Interviewer: The binder covers a stretch of beta strands and an adjoining loop on a C-type lysozyme inhibitor domain-containing protein from Vibrio.

The target sequence, possibly just one domain, is: MKPYFLMFLPLTVAAYEPVMIACPVNEEVTVSWEVKEDSLIHKIDSNRSALQSNTYTITNKNLFGELKFQNQDGDRFTTGDIMWRENANYLYTRFAVLNGKGELMSAQVQELKNCTFD

The starting 68-residue minibinder is: DPDLAKLARLIIKLANAENKDEAFRRLDKVMKQIAKISKKTDDSELKKALYKISEAAFDRAKEYVDQQ

Predicted complex (target, then binder):
């Protein structure tokens, strides 16, 4: 008998994360996140404008549906957090934008409800 | 500084929230005040500190999510 069967149970607790999170904001706009191993793809899909898509590097994940992300684009540094609870159908986000000197340019939070998790 | 005093009061209100929905509504006000201060000041160290404060405020509000 290989005793390490029981040693792998903690790893399975950490394995649950959705591949895609999609949240309707209103009748015209859906926001989504595709969660990959090291990257996060954030999309804003609107029937009135072209799809907006941004790819971020995931810098930290925890066991309970939370992750931190960032992206550097020239002097613009975007960073933030997302936290979701699949059993409650919601997601919270924080976005912050800093300039090349590390100075805060903007910050916002958003609560999104009625999210689907795949 | 009256803008910083208001920020401190908003953070105290966030810390005293009774539930998740209240915490995130108060967090939104904290974030808006942070943005206002960041736009008005030329103090680079304050702008860097405001980023750290925004992250800490979000972390504080997250503590309410699993209390319900």
């Amino acid at each position: 008998m290989k005793p390490y069967f029981l040693m792998f149970l903690p790893l399975t607790v950490a394995a649950y994360e959705p591949v895609m999170i999609a949240c309707p904001v209103n009748e015209e706009v859906t926001v989504s996140w595709e969660v990959k191993e090291d990257s996060l793809i954030h999309k804003i899909d609107s029937n009135r404008s072209a799809l907006q898509s941004n790819t971020y590097t995931i810098t930290n994940k925890n066991l309970f549906g939370e992750l931190k992300f960032q992206n550097q684009d020239g002097d613009r540094f975007t960073t933030g957090d997302i936290m979701w609870r699949e059993n409650a159908n919601y997601l919270y986000t924080r976005f912050a934008v800093l300039n090349g000197k590390g100075e805060l340019m903007s910050a916002q939070v958003q609560e999104l409800k009625n999210c689907t998790f795949d | 500084d009256p803008d910083l005093a208001k920020l401190a009061r908003l953070i105290i209100k966030l810390a005293n929230a009774e539930n998740k929905d209240e915490a995130f509504r108060r967090l939104d006000k904290v974030m808006k005040q942070i943005a206002k201060i960041s736009k008005k000041t030329d103090d680079s160290e304050l702008k860097k500190a405001l980023y750290k404060i925004s992250e800490a405020a979000f972390d504080r509000a997250k503590e309410y999510v699993d209390q319900q």

How do they meet?

Designer: The binder's second and third helices lie across a mixture of hydrophobic and charged side chains. All structures and binding outcomes here are computational estimates, not measurements. Each design is compared with the incumbent, the best so far.

Interviewer: Take F24I, S38L, K47Y and F58W. The binder's Phe24 rests on target Tyr92, Ser38 and Lys47 hydrogen-bond to the target's Leu104 backbone, and Phe58 lies against target Asp81, Tyr92, Thr93, Arg94 and Val109.

Designer: Computed binding goes down sharply, and no reliable pose emerges. Leucine cannot make serine's hydrogen bond, and tryptophan may crowd its site, but the causes are inseparable.

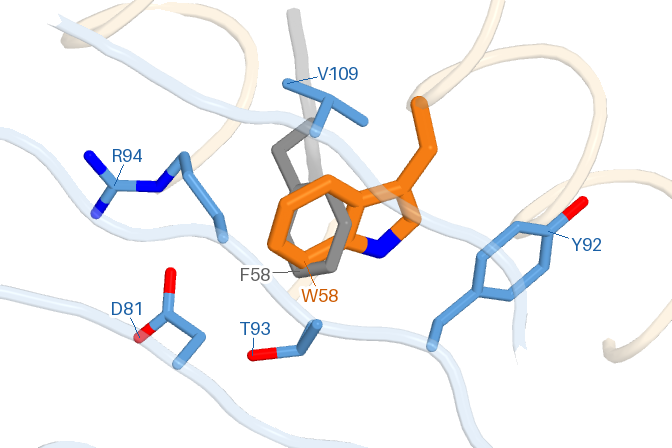
F58W beside target Asp81, Tyr92, Arg94 and Val109, with the old side chain gray, the new one orange and target residues blue. Only one of the repeated predictions is pictured each time, with dashes for its possible hydrogen bonds; the text goes by what most predictions agree on, which may be fewer bonds.

Interviewer: What about K20Y, M31R, K48Y and D59E? Lys20 contacts target Tyr90 and Tyr92, Met31 meets target Arg94 and Val109, Lys48 grazes the target loop, and Asp59 sits near target Asp81.

Designer: Predicted affinity decreases greatly, leaving the placement uncertain. Arg31 might repel target Arg94, though nothing isolates that.

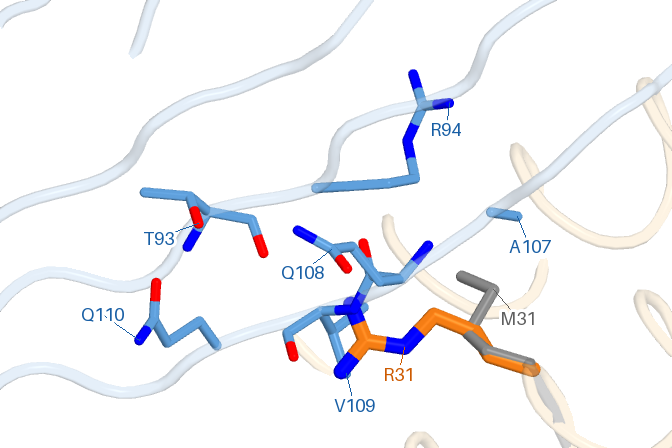
M31R, overlaid on the earlier pose, near target Arg94 and Val109.

Interviewer: And F24L alone, at the contact with target Tyr92?

Designer: It is expected to reduce affinity. Leucine still reaches Tyr92, but binder Lys20 loses target Tyr90. The flat ring probably supports this end of the interface better.

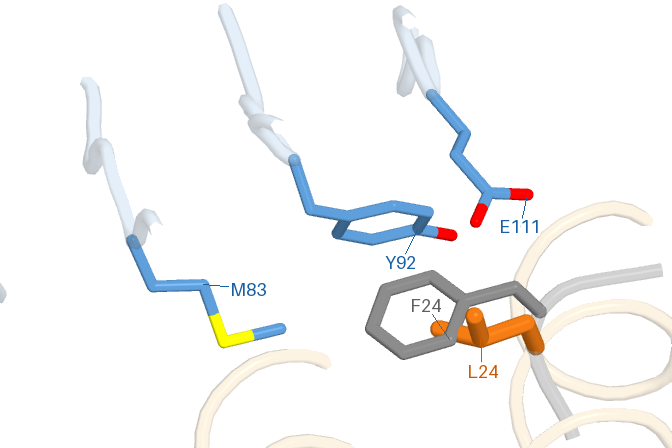
F24L with target Met83, Tyr92 and Glu111.

Interviewer: V65L changes a valine touching target Met83 and Arg85.

Designer: Computed binding holds about steady. Leucine keeps Met83 and trades Arg85 for Tyr92, apparently an even exchange. The incumbent retains valine.

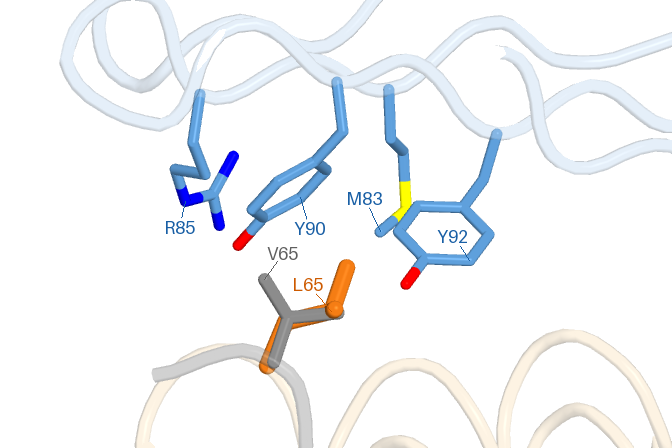
V65L among target Met83, Arg85, Tyr90 and Tyr92.

Interviewer: E55D shortens a glutamate lying against target Arg94.

Designer: Predicted affinity is essentially unchanged, so glutamate stays. Aspartate forms a salt bridge with Arg94 but also approaches the target's negative Asp81, and the effects may cancel.

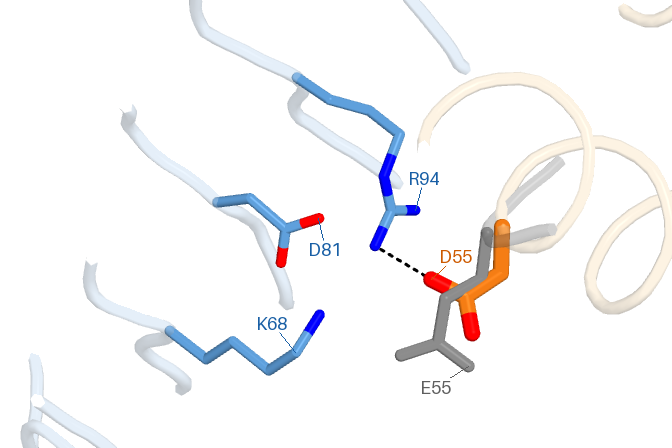
E55D with target Lys68, Asp81 and Arg94.

Interviewer: Consider D28Q, I34V, S44D and D59P. Asp28 and Ile34 brush target Val109 and Leu104 respectively, Ser44 hydrogen-bonds to target Glu103, and Asp59 neighbors target Asp81.

Designer: Computed binding goes down steeply, without a dependable pose. Asp44 could repel Glu103, and proline could disrupt the third helix.

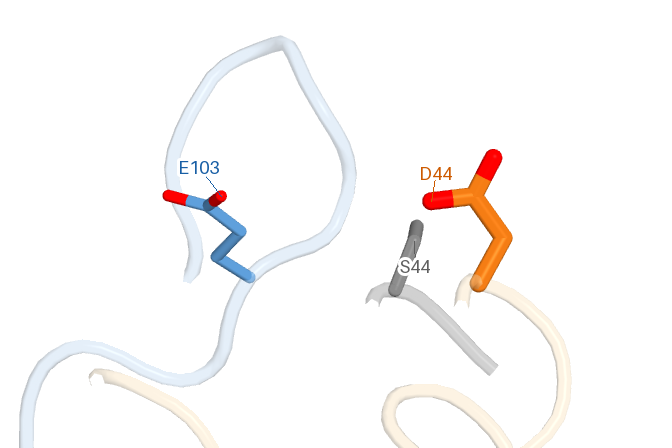
S44D beside target Glu103.

Interviewer: How about F24Y, M31E, S38T and E55Q? The originals touch, in order, target Tyr92, Arg94 with Val109, the Leu104 backbone, and Arg94.

Designer: Together they are expected to reduce affinity severely. The binder has no convincing placement, so contacts cannot explain why.

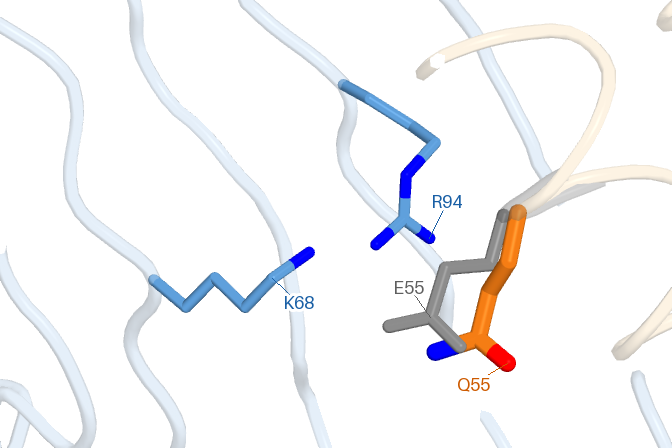
E55Q, overlaid on the earlier pose, near target Lys68 and Arg94.

Interviewer: F58T alone replaces the ring spanning target Asp81, Tyr92, Thr93, Arg94 and Val109.

Designer: Predicted affinity decreases. Threonine reaches only Arg94, and binder Glu55 loses its own contact with that residue. The small side chain seems unable to cover this broad patch.

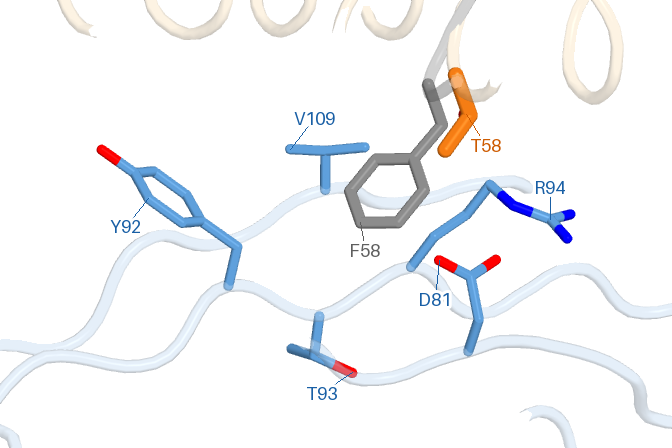
F58T with target Asp81, Tyr92, Thr93, Arg94 and Val109.

Interviewer: Now M31E, F58Y, K62Q and V65I. Met31 and Phe58 share target Arg94 and Val109, Lys62 forms a salt bridge with target Glu66, and Val65 touches target Met83 and Arg85.

Designer: Computed binding goes down a long way, and the pose is unresolved. Glutamine cannot make the salt bridge, which is one possible cause.

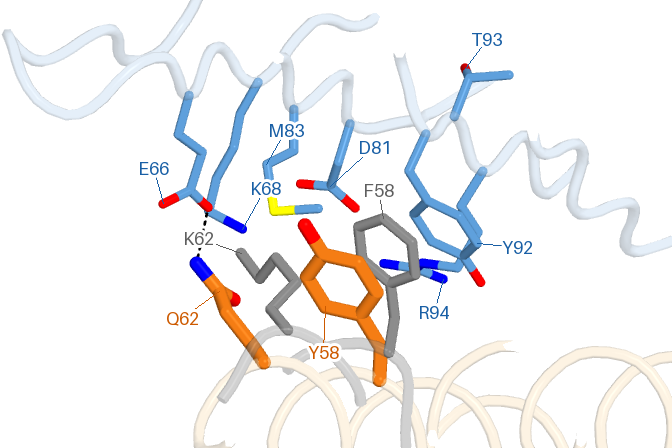
F58Y and K62Q near target Glu66, Asp81, Met83, Tyr92 and Arg94.

Interviewer: Take K20R, D28E, S54N and K62R. Lys20 hydrogen-bonds to target Tyr92, Asp28 and Ser54 skim target Val109 and Arg94 respectively, and Lys62 pairs with target Glu66 close to target Lys68.

Designer: Predicted affinity increases, and this design becomes the incumbent. Asn54 gains a hydrogen bond to Arg94, while Arg62 keeps the salt bridge without crowding Lys68's positive charge. Arg20 preserves lysine's contacts, Glu28 has no stable partner, and Ser44 loses its packing against target Glu103. The changes at 54 and 62 plausibly help, but neither is tested alone.

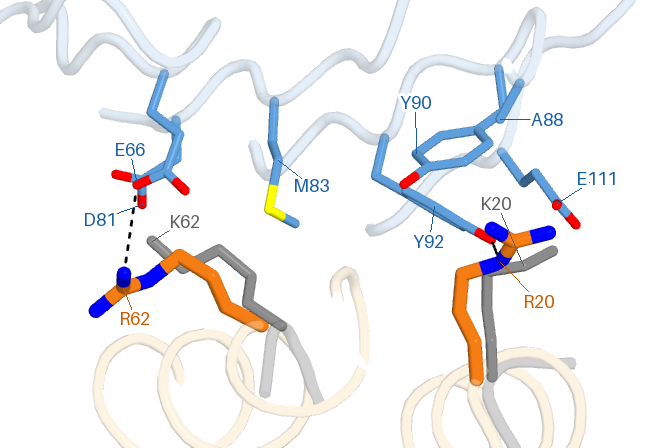
K62R and K20R with target Glu66, Met83, Tyr90, Tyr92 and Glu111.

Interviewer: From there, D21N, K47G, Y51H and E55R? Asp21 is near target Glu111, Lys47 holds the target loop, Tyr51 nestles against target Thr79, Ala96, Leu98 and Leu104, and Glu55 grazes target Lys68 and Arg94.

Designer: Computed binding goes down heavily, with no trustworthy pose. Glycine may loosen the helix, histidine offers less hydrophobic surface, and Arg55 would face positive charges.

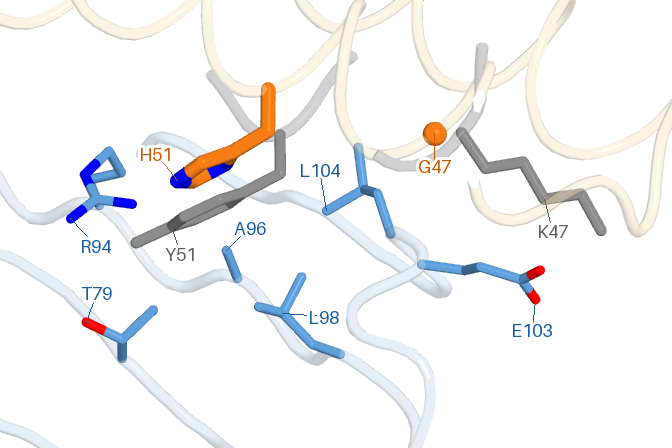
Y51H and K47G, overlaid on the earlier pose, near target Ala96, Leu98, Glu103 and Leu104.

Interviewer: What of D21A, E55Y, D59I and R62E? Asp21 neighbors target Glu111, Glu55 and Asp59 lightly touch target Lys68, and Arg62 pairs with target Glu66.

Designer: A large decrease in affinity is predicted, and the binder's position is unclear. Reversing the charge opposite Glu66 is a reasonable but unproven suspect.

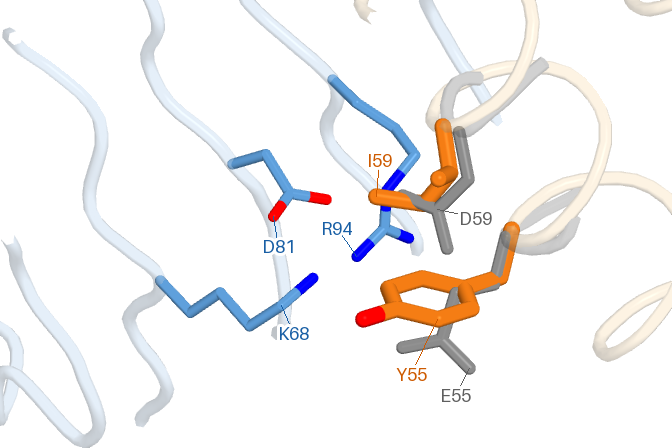
E55Y and D59I, overlaid on the earlier pose, near target Lys68, Asp81 and Arg94.

Interviewer: Y51K alone changes the tyrosine against target Thr79, Ala96, Leu98 and Leu104.

Designer: That is expected to reduce affinity drastically, and no credible pose remains. This largely hydrophobic patch probably suits a ring much better than a flexible, charged chain.

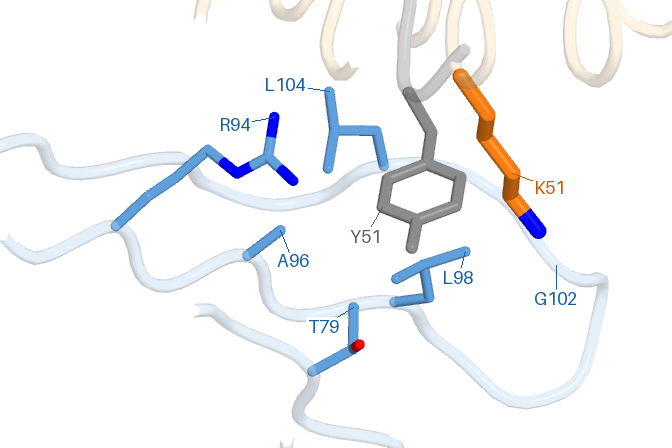
Y51K with target Thr79, Ala96, Leu98 and Leu104.

Interviewer: And F58T in this incumbent, where Phe58 touches target Asp81, Met83, Tyr92 and Arg94?

Designer: Predicted affinity decreases markedly. Threonine contacts only Arg94, now with a hydrogen bond. Binder Arg62 gains packing against target Glu66, but Arg20 loses its hydrogen bond to Tyr92. A polar contact apparently cannot replace the ring's coverage.

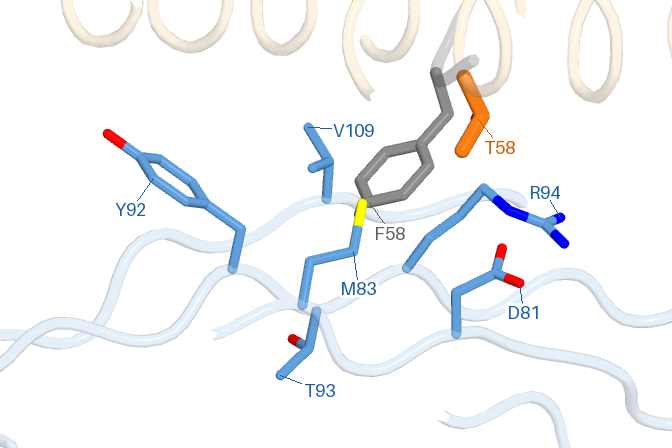
F58T with target Asp81, Met83, Tyr92 and Arg94.

Interviewer: Consider F24A, K48L, L50R and R62K. The originals meet target Tyr92, Glu103, Leu104 faintly, and Glu66 with Met83, respectively.

Designer: Computed binding goes down substantially, and the pose is unreliable. Removing the Phe24 ring may contribute, given the F24L result, as may placing a charge beside Leu104.

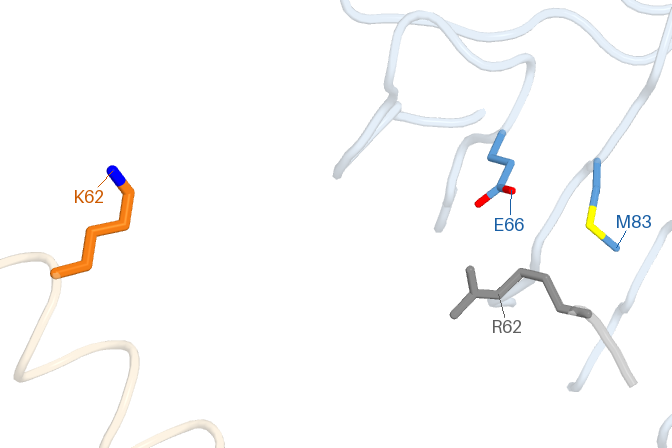
R62K, overlaid on the earlier pose, near target Glu66 and Met83.

Interviewer: L27A trims a leucine resting on target Val109.

Designer: It is expected to enhance affinity greatly, making this the incumbent. Alanine still touches Val109. Meanwhile binder Asp21 gains a salt bridge with target Lys113, Met31 reaches target Gln108, and Ile34 meets target Ala107. The smaller side chain probably lets the second helix settle closer to the strand.

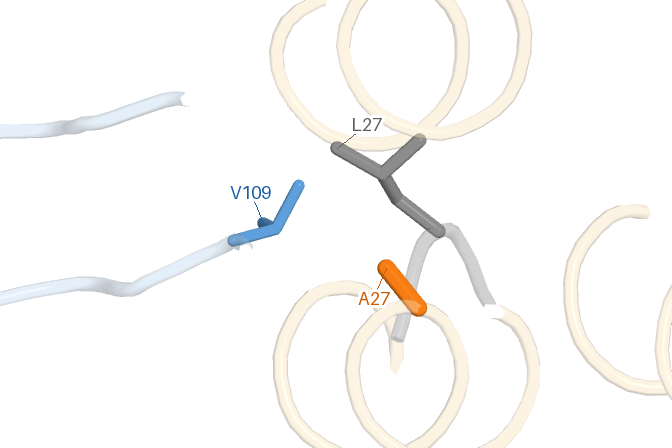
L27A beside target Val109.

Interviewer: Which design is best overall?

Designer: That one, carrying K20R, L27A, D28E, S54N and K62R. Its modelled interface is confident, and its predicted affinity is far above the start's.

Its sequence is: DPDLAKLARLIIKLANAENRDEAFRRAEKVMKQIAKISKKTDDSELKKALYKINEAAFDRAREYVDQQ

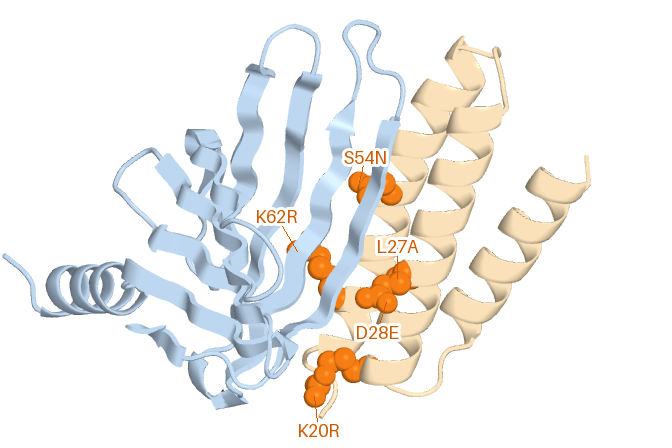
The final complex, with the target pale blue, the binder pale orange and side chains differing from the start as orange spheres.

Interviewer: What does this target want from a binder?

Designer: The predictions favor Tyr51 on the target's Ala96, Leu98 and Leu104 patch, Phe58 across Tyr92 and Arg94, Phe24 on Tyr92, and a small residue at 27 facing Val109. Single substitutions support each choice.

With less direct evidence, they favor Asn54 hydrogen-bonding to target Arg94, Arg20 and Arg62 pairing with target Glu111 and Glu66, and Ser38 and Lys47 holding the Leu104 backbone. Binder positions 55 and 65 tolerate the conservative single substitutions tried.

They disfavor leucine's bulk at 27, lysine at 51, and smaller side chains in place of the rings at 24 and 58. Changing several interface residues together usually costs the modelled pose.